# Mutating an antibody Fv against a mycobacterial DNA-binding protein

The target is a DNA-binding protein from Mycobacteriaceae: MTHSPEYESLKHASNRTGISVWTLREKIASGELRAYRFSDKPGAAIRVRRVDVDALFKPVIPDTIYAGQRRK

The starting Fv, with each chain numbered sequentially: VH: EVQLVESGGGLVQPGGSLRLSCAASGFTVGDYQIHWVRQAPGKGLEWVASIAVFIDLISYADSVKGRFTISADTSKNTAYLQMNSLRAEDTAVYYCARVSYRYTPSSGWVPVLDYWGQGTLVTVSS VL: DIQMTQSPSSLSASVGDRVTITCRASQSIYSKLAWYQQKPGKAPKLLIYSASSLQSGVPSRFSGSRSGTDFTLTISSLQPEDFATYYCQQSYQFPRITFGQGTKVEIK

Here is the predicted structure of the unmutated complex.
Amino acid sequence: MTHSPEYESLKHASNRTGISVWTLREKIASGELRAYRFSDKPGAAIRVRRVDVDALFKPVIPDTIYAGQRRK
Amino acid sequence: EVQLVESGGGLVQPGGSLRLSCAASGFTVGDYQIHWVRQAPGKGLEWVASIAVFIDLISYADSVKGRFTISADTSKNTAYLQMNSLRAEDTAVYYCARVSYRYTPSSGWVPVLDYWGQGTLVTVSS
Amino acid sequence: DIQMTQSPSSLSASVGDRVTITCRASQSIYSKLAWYQQKPGKAPKLLIYSASSLQSGVPSRFSGSRSGTDFTLTISSLQPEDFATYYCQQSYQFPRITFGQGTKVEIK
């Protein structure tokens, strides 16, 4: 029985999801993915939230189409 | 107080080399994205390169890739732009700028260039 | 790369005029666009981020809007200190940045 950590390294996130570390870095740079430090010290290792990484995945057909246009 | 000060500009012949410095104060350079943006005389702004040490990310504009190298020395709190094989079209004022993030309900976190240095002039001429 | 096309390239206006500058992205960038002001011999200054959000310390006569891939910077009543060059900048492909070519606002 395990839960994934709430915060994870970029390497762990990459192994878990198949998103390259390079892509995760770009998403942090663009602001699409927020990076965190566990310390105020300069150069402290960064982490990302597991839920924020998973949120990078978008459905191919948006849910709003189904919700807004249900008809016989 | 956040400050960026560029230095190292000057007159250089085509094919020559020059190293620009971006000395930062009021923040740790390794914790932020640092960008170089240049402006040729009488022309618009052109992005050149960026470094984000904290996420191990470096990017270059196609016009300078292979000729310019961006780096940072965190012990000196300074970013650098090494410019090799200089051409006349590289003549410009070179600015360094720092990224901050702004939150909006519509777009989430967005990067902005809200701190800029004064610029340093590079002239490439025979 | 995403191209940003500004129009007009330059304009002349009087103090008190309403000035409108447009910027078109070559593809959807959602609202991920910033506007900068630059005066001669100075570094650019951020005015607007995320298409319509006003940067702290920028006068309320500046506003931004979006319609699809078209973005507009408006100065509702031009002041003497507003004679400058204005640039749009896409923030969609960060860290890769593209600026528009600039719009010079001159005194009539």

All structures and binding effects described here are computed predictions, not laboratory measurements.

1. The first variant is light-chain K32R+F94A. K32 grazes target E32, and F94 packs against target S30. Computed binding goes up, so this becomes the parent, the design on which further mutations are made. R32 hydrogen-bonds to the backbone of target S30, plausibly helped by arginine's reach and multiple donors, while A94 keeps the S30 contact without a ring. Either mutation could supply the gain.

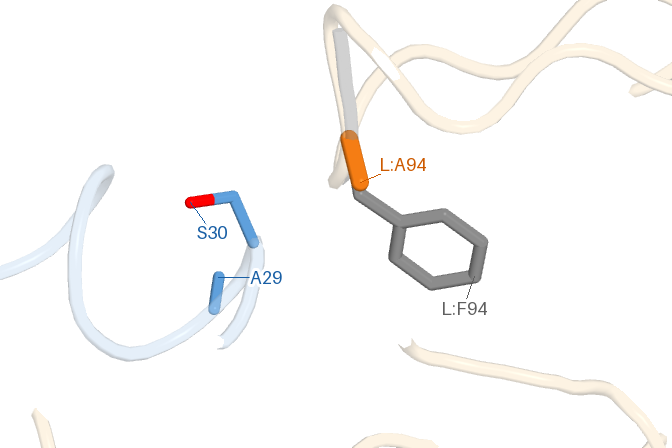
Light-chain F94A near target A29 and S30, with the old side chain gray, the new one orange and target residues blue. These views use one predicted model apiece and draw its polar contacts as dashes; the description keeps to bonds found in a majority of the models.

2. Next comes heavy-chain I55G+Y101S. I55 lies against target R25, I28 and A29, with a backbone hydrogen bond to R25. Y101 touches target A29 and G31 and hydrogen-bonds to the I28 and A29 backbone. The predicted effect is strongly negative, and no reliable pose emerges. Shrinking both side chains probably removes much of the packing around the target's helix end.

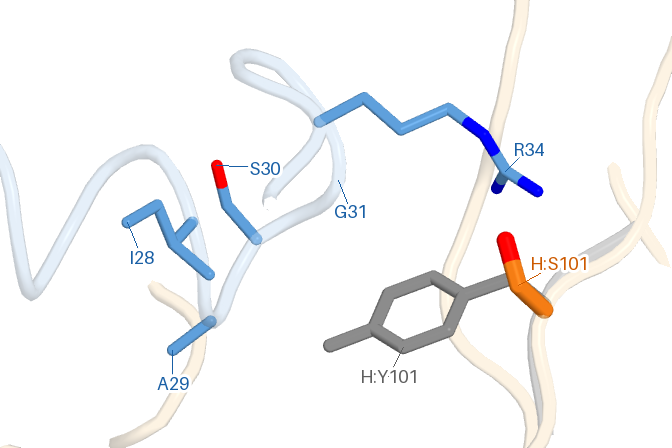
Heavy-chain Y101S laid onto the parent's pose, beside target I28 through G31 and R34.

3. In heavy-chain L57Y+W109T, the leucine being replaced touches target W22, R25 and E26, and the tryptophan covers target G31 and R34. The variant underperforms in silico. Y57 adds a hydrogen bond to E26, but T109 reaches only G31. Heavy-chain Q33 also releases target A29, and Y101 loses its bond to target I28. These losses likely outweigh the new bond.

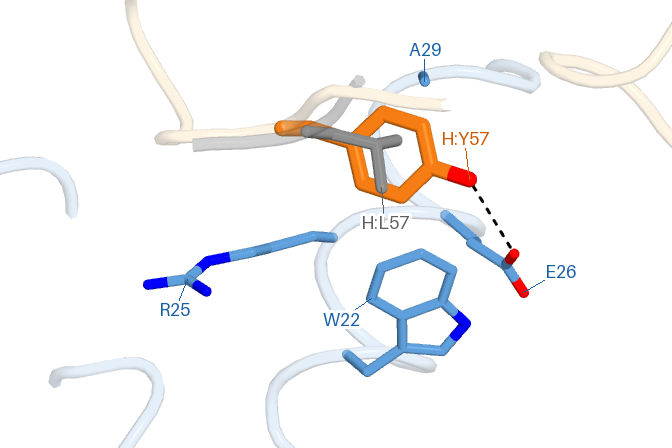
Heavy-chain L57Y with target W22, R25, E26 and A29.

4. Heavy-chain L57E+light-chain P95F changes that same leucine and a proline resting on target A29. Computed binding goes down sharply, with the pose left uncertain. Glutamate may be repelled by target E26, and phenylalanine may crowd the proline's site or reshape its loop.

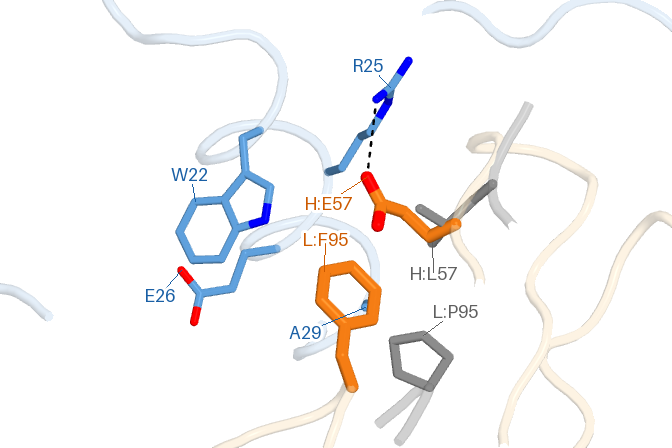
Heavy-chain L57E and light-chain P95F near target W22, R25, E26 and A29.

5. Heavy-chain D56F+light-chain R32Y replaces a salt bridge to target R25 and the hydrogen bond to the target S30 backbone. It comes out behind in the prediction. F56 still leans on R25 but cannot pair with its charge, and Y32 only brushes target S30 and E32. The rings appear to be poor substitutes for the two polar links.

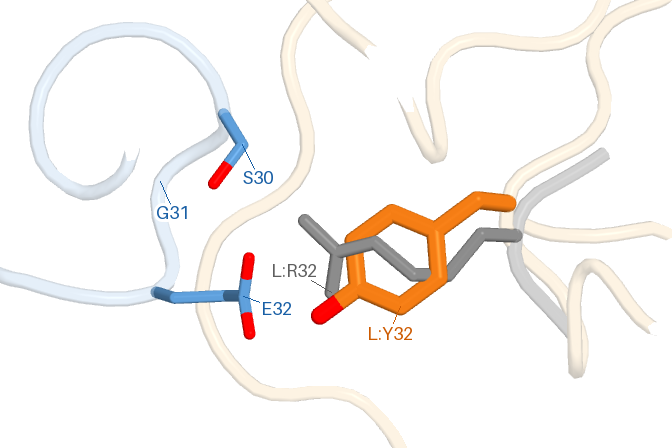
Light-chain R32Y beside target S30, G31 and E32.

6. Heavy-chain D56E+Y101F alters the acid paired with target R25 and the tyrosine bonded to the target I28 and A29 backbone. Computed binding is essentially unchanged, and the parent stays. E56 preserves the salt bridge, while F101 keeps the packing on target A29 and G31 without the hydrogen bonds. This suggests that the charge at 56 and the ring at 101 matter more than exact length or a hydroxyl.

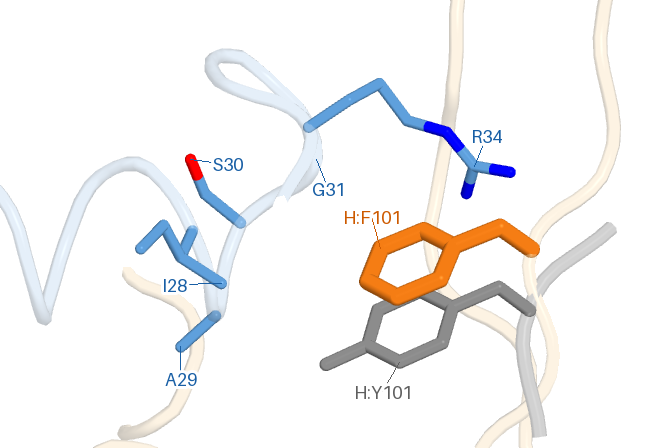
Heavy-chain Y101F with target I28 through G31 and R34.

7. In heavy-chain F54V+light-chain R32Q, the original phenylalanine lightly touches target I28, R37 and I46, and the arginine bonds to target S30. The pair is predicted to impair binding severely, and no dependable pose is found. Glutamine may fall short of S30, and the ring at 54 may support its loop more than its faint contacts imply.

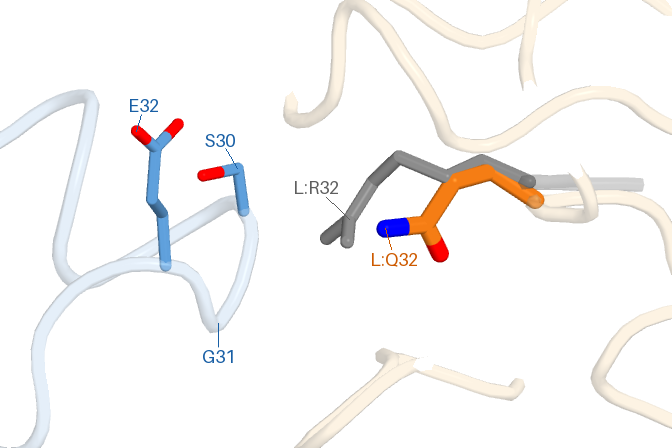
Light-chain R32Q near target S30, G31 and E32.

8. Heavy-chain Q33A+L57F involves the glutamine that touches target A29 and hydrogen-bonds to its backbone, and the leucine on target W22, R25 and E26. The variant falls far behind in the prediction and has no trustworthy pose. Alanine cannot make the glutamine's bond, and a rigid ring may fit the helix face less well than leucine.

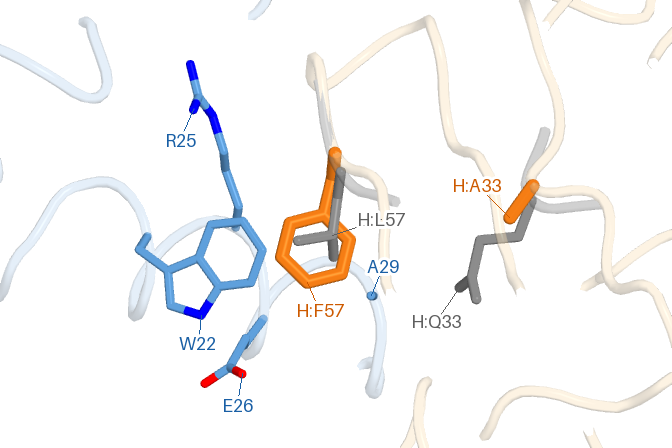
Heavy-chain L57F and Q33A with target W22, R25, E26 and A29.

9. Heavy-chain D56W+I58E replaces the partner of target R25 and an isoleucine that skims target W22. The predicted effect is negative. W56 touches R25 without a salt bridge, and E58 makes no lasting contact, although light-chain P95 gains one with target E26. As in variant 5, losing the charge pair is a likely cost.

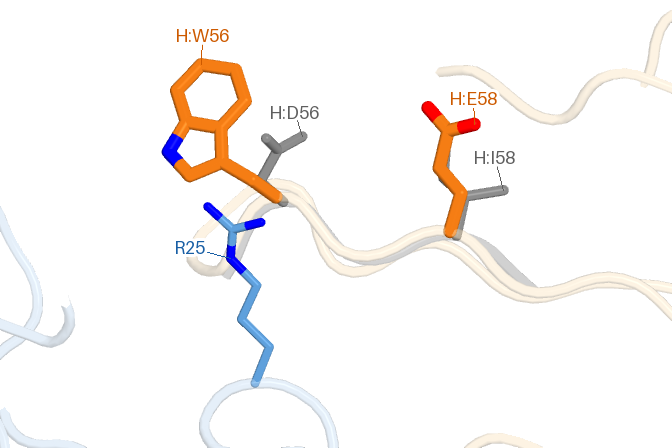
Heavy-chain D56W and I58E, shown with target R25.

10. Heavy-chain V112I+light-chain Q93R changes two residues that have no persistent contact with the target. The prediction is about level with the parent, which is retained. Neither new side chain engages the target, which probably explains the indifference.

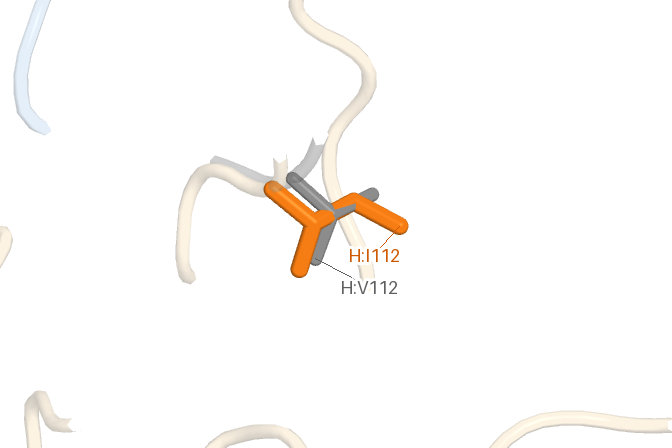
Heavy-chain V112I, with no target residue close enough to draw.

11. Both residues mutated in heavy-chain Q33W+light-chain P95V touch target A29, and the glutamine also bonds to its backbone. Computed binding goes down. W33 keeps the packing but not the bond, V95 contacts target E26 instead, and light-chain A94 picks up A29. On the heavy chain, I55 loses target A29, D56 its salt bridge, and L57 target E26. The disturbance seems to spread across the interface.

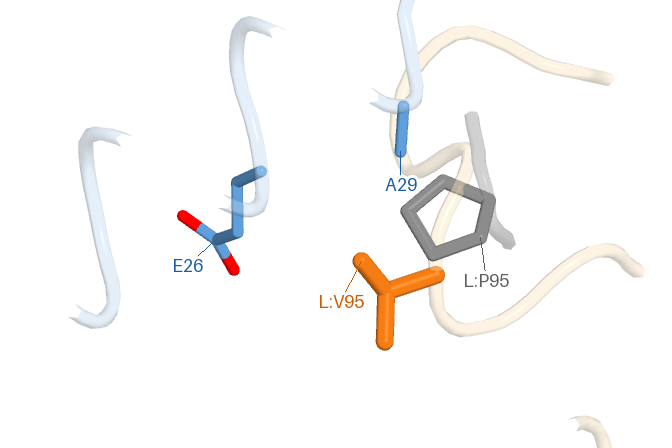
Light-chain P95V beside target E26 and A29.

12. Heavy-chain V110W+light-chain R32N changes two neighbors of target S30: the valine grazes it and the arginine bonds to its backbone. This variant underperforms in silico. Neither replacement holds a contact, and heavy-chain L57 loses target W22. Asparagine is probably too short to stand in for arginine.

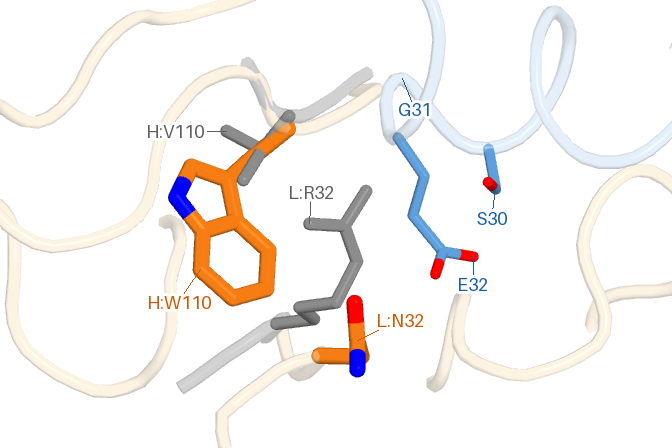
Light-chain R32N and heavy-chain V110W near target S30, G31 and E32.

13. Heavy-chain L57H+light-chain P95A revisits the leucine on target W22, R25 and E26 and the proline on target A29. The mutations are predicted to impair binding. H57 misses W22, and A95 makes no stable contact. Light-chain A94 reaches A29, but heavy-chain Q33 and I55 both let go of it, suggesting a looser fit around this small target residue.

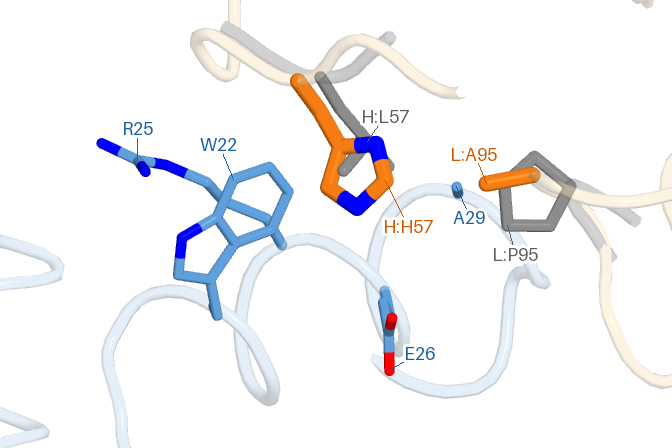
Heavy-chain L57H and light-chain P95A with target W22, R25, E26 and A29.

14. Heavy-chain D31Q+Y101A replaces an aspartate salt-bridged to target R37 and the tyrosine over target A29 and G31. Computed binding drops steeply, and the complex cannot be placed reliably. Read alongside variants 2 and 6, this points to the missing ring at 101, though the neutralized aspartate may contribute.

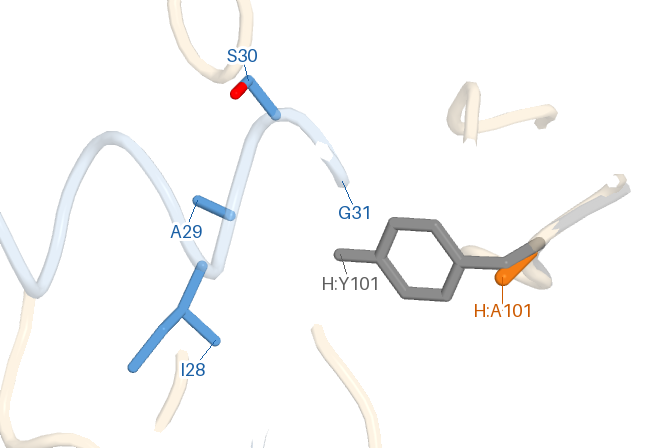
Heavy-chain Y101A laid onto the parent's pose, beside target I28 through G31.

15. Heavy-chain D31W+F54Y changes that aspartate again, along with the phenylalanine skimming target I28, R37 and I46. The variant comes out ahead in the prediction and becomes the parent. W31 gives up the salt bridge and lies against target R37, A44 and I46, while Y54 lightly touches I28 and I46. Covering this partly nonpolar patch may be worth more than an exposed charge pair, although the hydroxyl's share is untested.

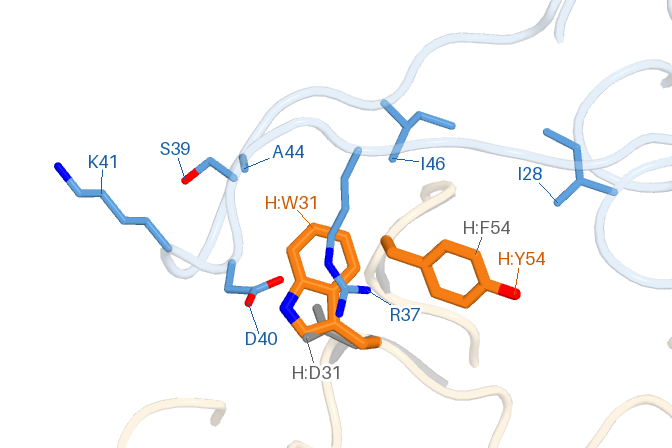
Heavy-chain D31W and F54Y among target I28, R37, A44 and I46.

16. In heavy-chain L57R+P111N, the leucine currently touches target R25 and E26, and the proline touches target S30. The predicted effect is heavily negative. R57 contacts target W22 and R25, placing two positive charges close together, while N111 bonds to the target A29 backbone and touches G31. Despite other new contacts, heavy-chain I55 and D56 lose their bonds to R25, and Y101 its bond to A29. Repulsion at R25 is a plausible cause.

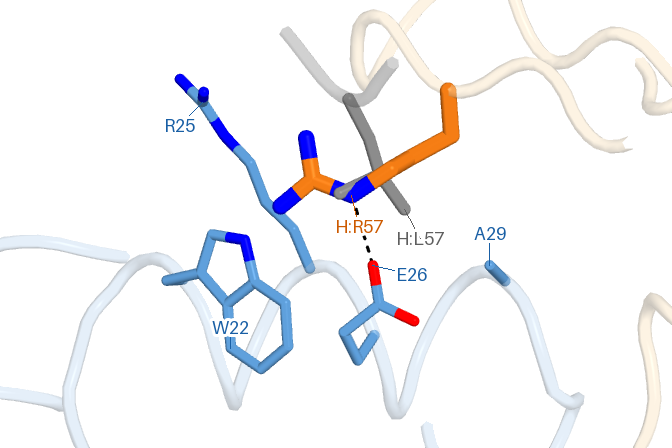
Heavy-chain L57R with target W22, R25, E26 and A29.

17. Heavy-chain S100D+light-chain Y30S alters two residues with no sustained target contact. It outperforms the parent in silico and takes its place. Neither new residue engages the target either, so the contacts do not explain the gain.

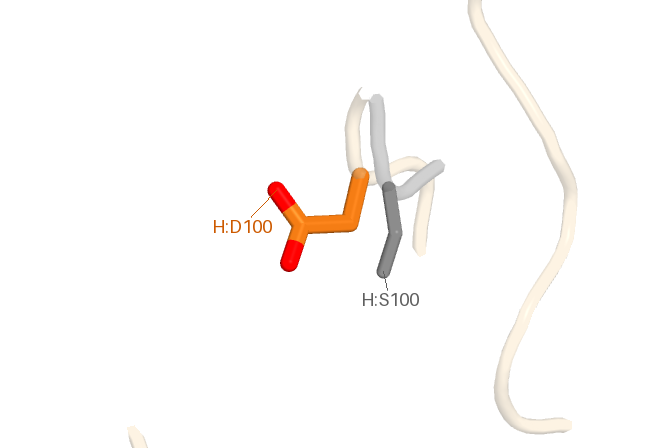
Heavy-chain S100D, with no target residue within drawing distance.

18. Heavy-chain Y54I+V110I replaces a tyrosine now resting on target I46 and the valine grazing target S30. Computed binding goes down substantially. I54 still touches I46, but heavy-chain W31 no longer does, and I110 has no lasting contact. Together with variant 7, this suggests that a branched aliphatic residue cannot replace the ring at 54, which here may help seat W31.

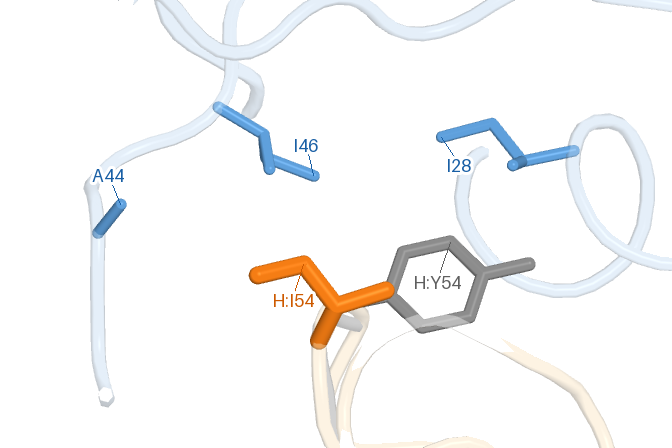
Heavy-chain Y54I beside target I28, A44 and I46.

The best design is variant 17, carrying heavy-chain D31W+F54Y+S100D and light-chain Y30S+K32R+F94A. It is predicted to bind far better than the starting Fv, with moderate confidence in the modelled interface.

Its sequence: VH: EVQLVESGGGLVQPGGSLRLSCAASGFTVGWYQIHWVRQAPGKGLEWVASIAVYIDLISYADSVKGRFTISADTSKNTAYLQMNSLRAEDTAVYYCARVDYRYTPSSGWVPVLDYWGQGTLVTVSS VL: DIQMTQSPSSLSASVGDRVTITCRASQSISSRLAWYQQKPGKAPKLLIYSASSLQSGVPSRFSGSRSGTDFTLTISSLQPEDFATYYCQQSYQAPRITFGQGTKVEIK

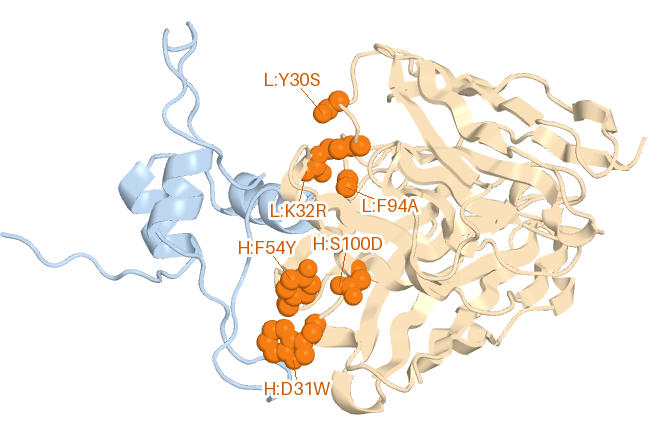
The final complex, with the target pale blue, the binder pale orange and side chains that differ from the start as orange spheres.

The predictions favor a binder that fits closely around the target's helix end, from R25 to S30, and covers the adjoining loops. On the heavy chain, they favor Q33 bonding to the target A29 backbone, nonpolar I55 and L57 along the helix, and an acid at 56 for target R25. They also favor an aromatic ring at 101 and W109 over target G31, P111 against target S30, and W31 with an aromatic 54 near target I46. On the light chain, the preferred set is R32 reaching the target S30 backbone, P95 against target A29, and position 94, where alanine suffices. Heavy-chain D100 and light-chain S30 are favored together for reasons that remain unclear.

The predictions argue against small residues at heavy-chain 55 or 101, charges or rings at 57, aromatic replacements at 56, and loss of the ring at 54. Variants replacing heavy-chain Q33, light-chain R32 or light-chain P95 also fall behind. Because every variant pairs two mutations, each of these single-position preferences is an inference.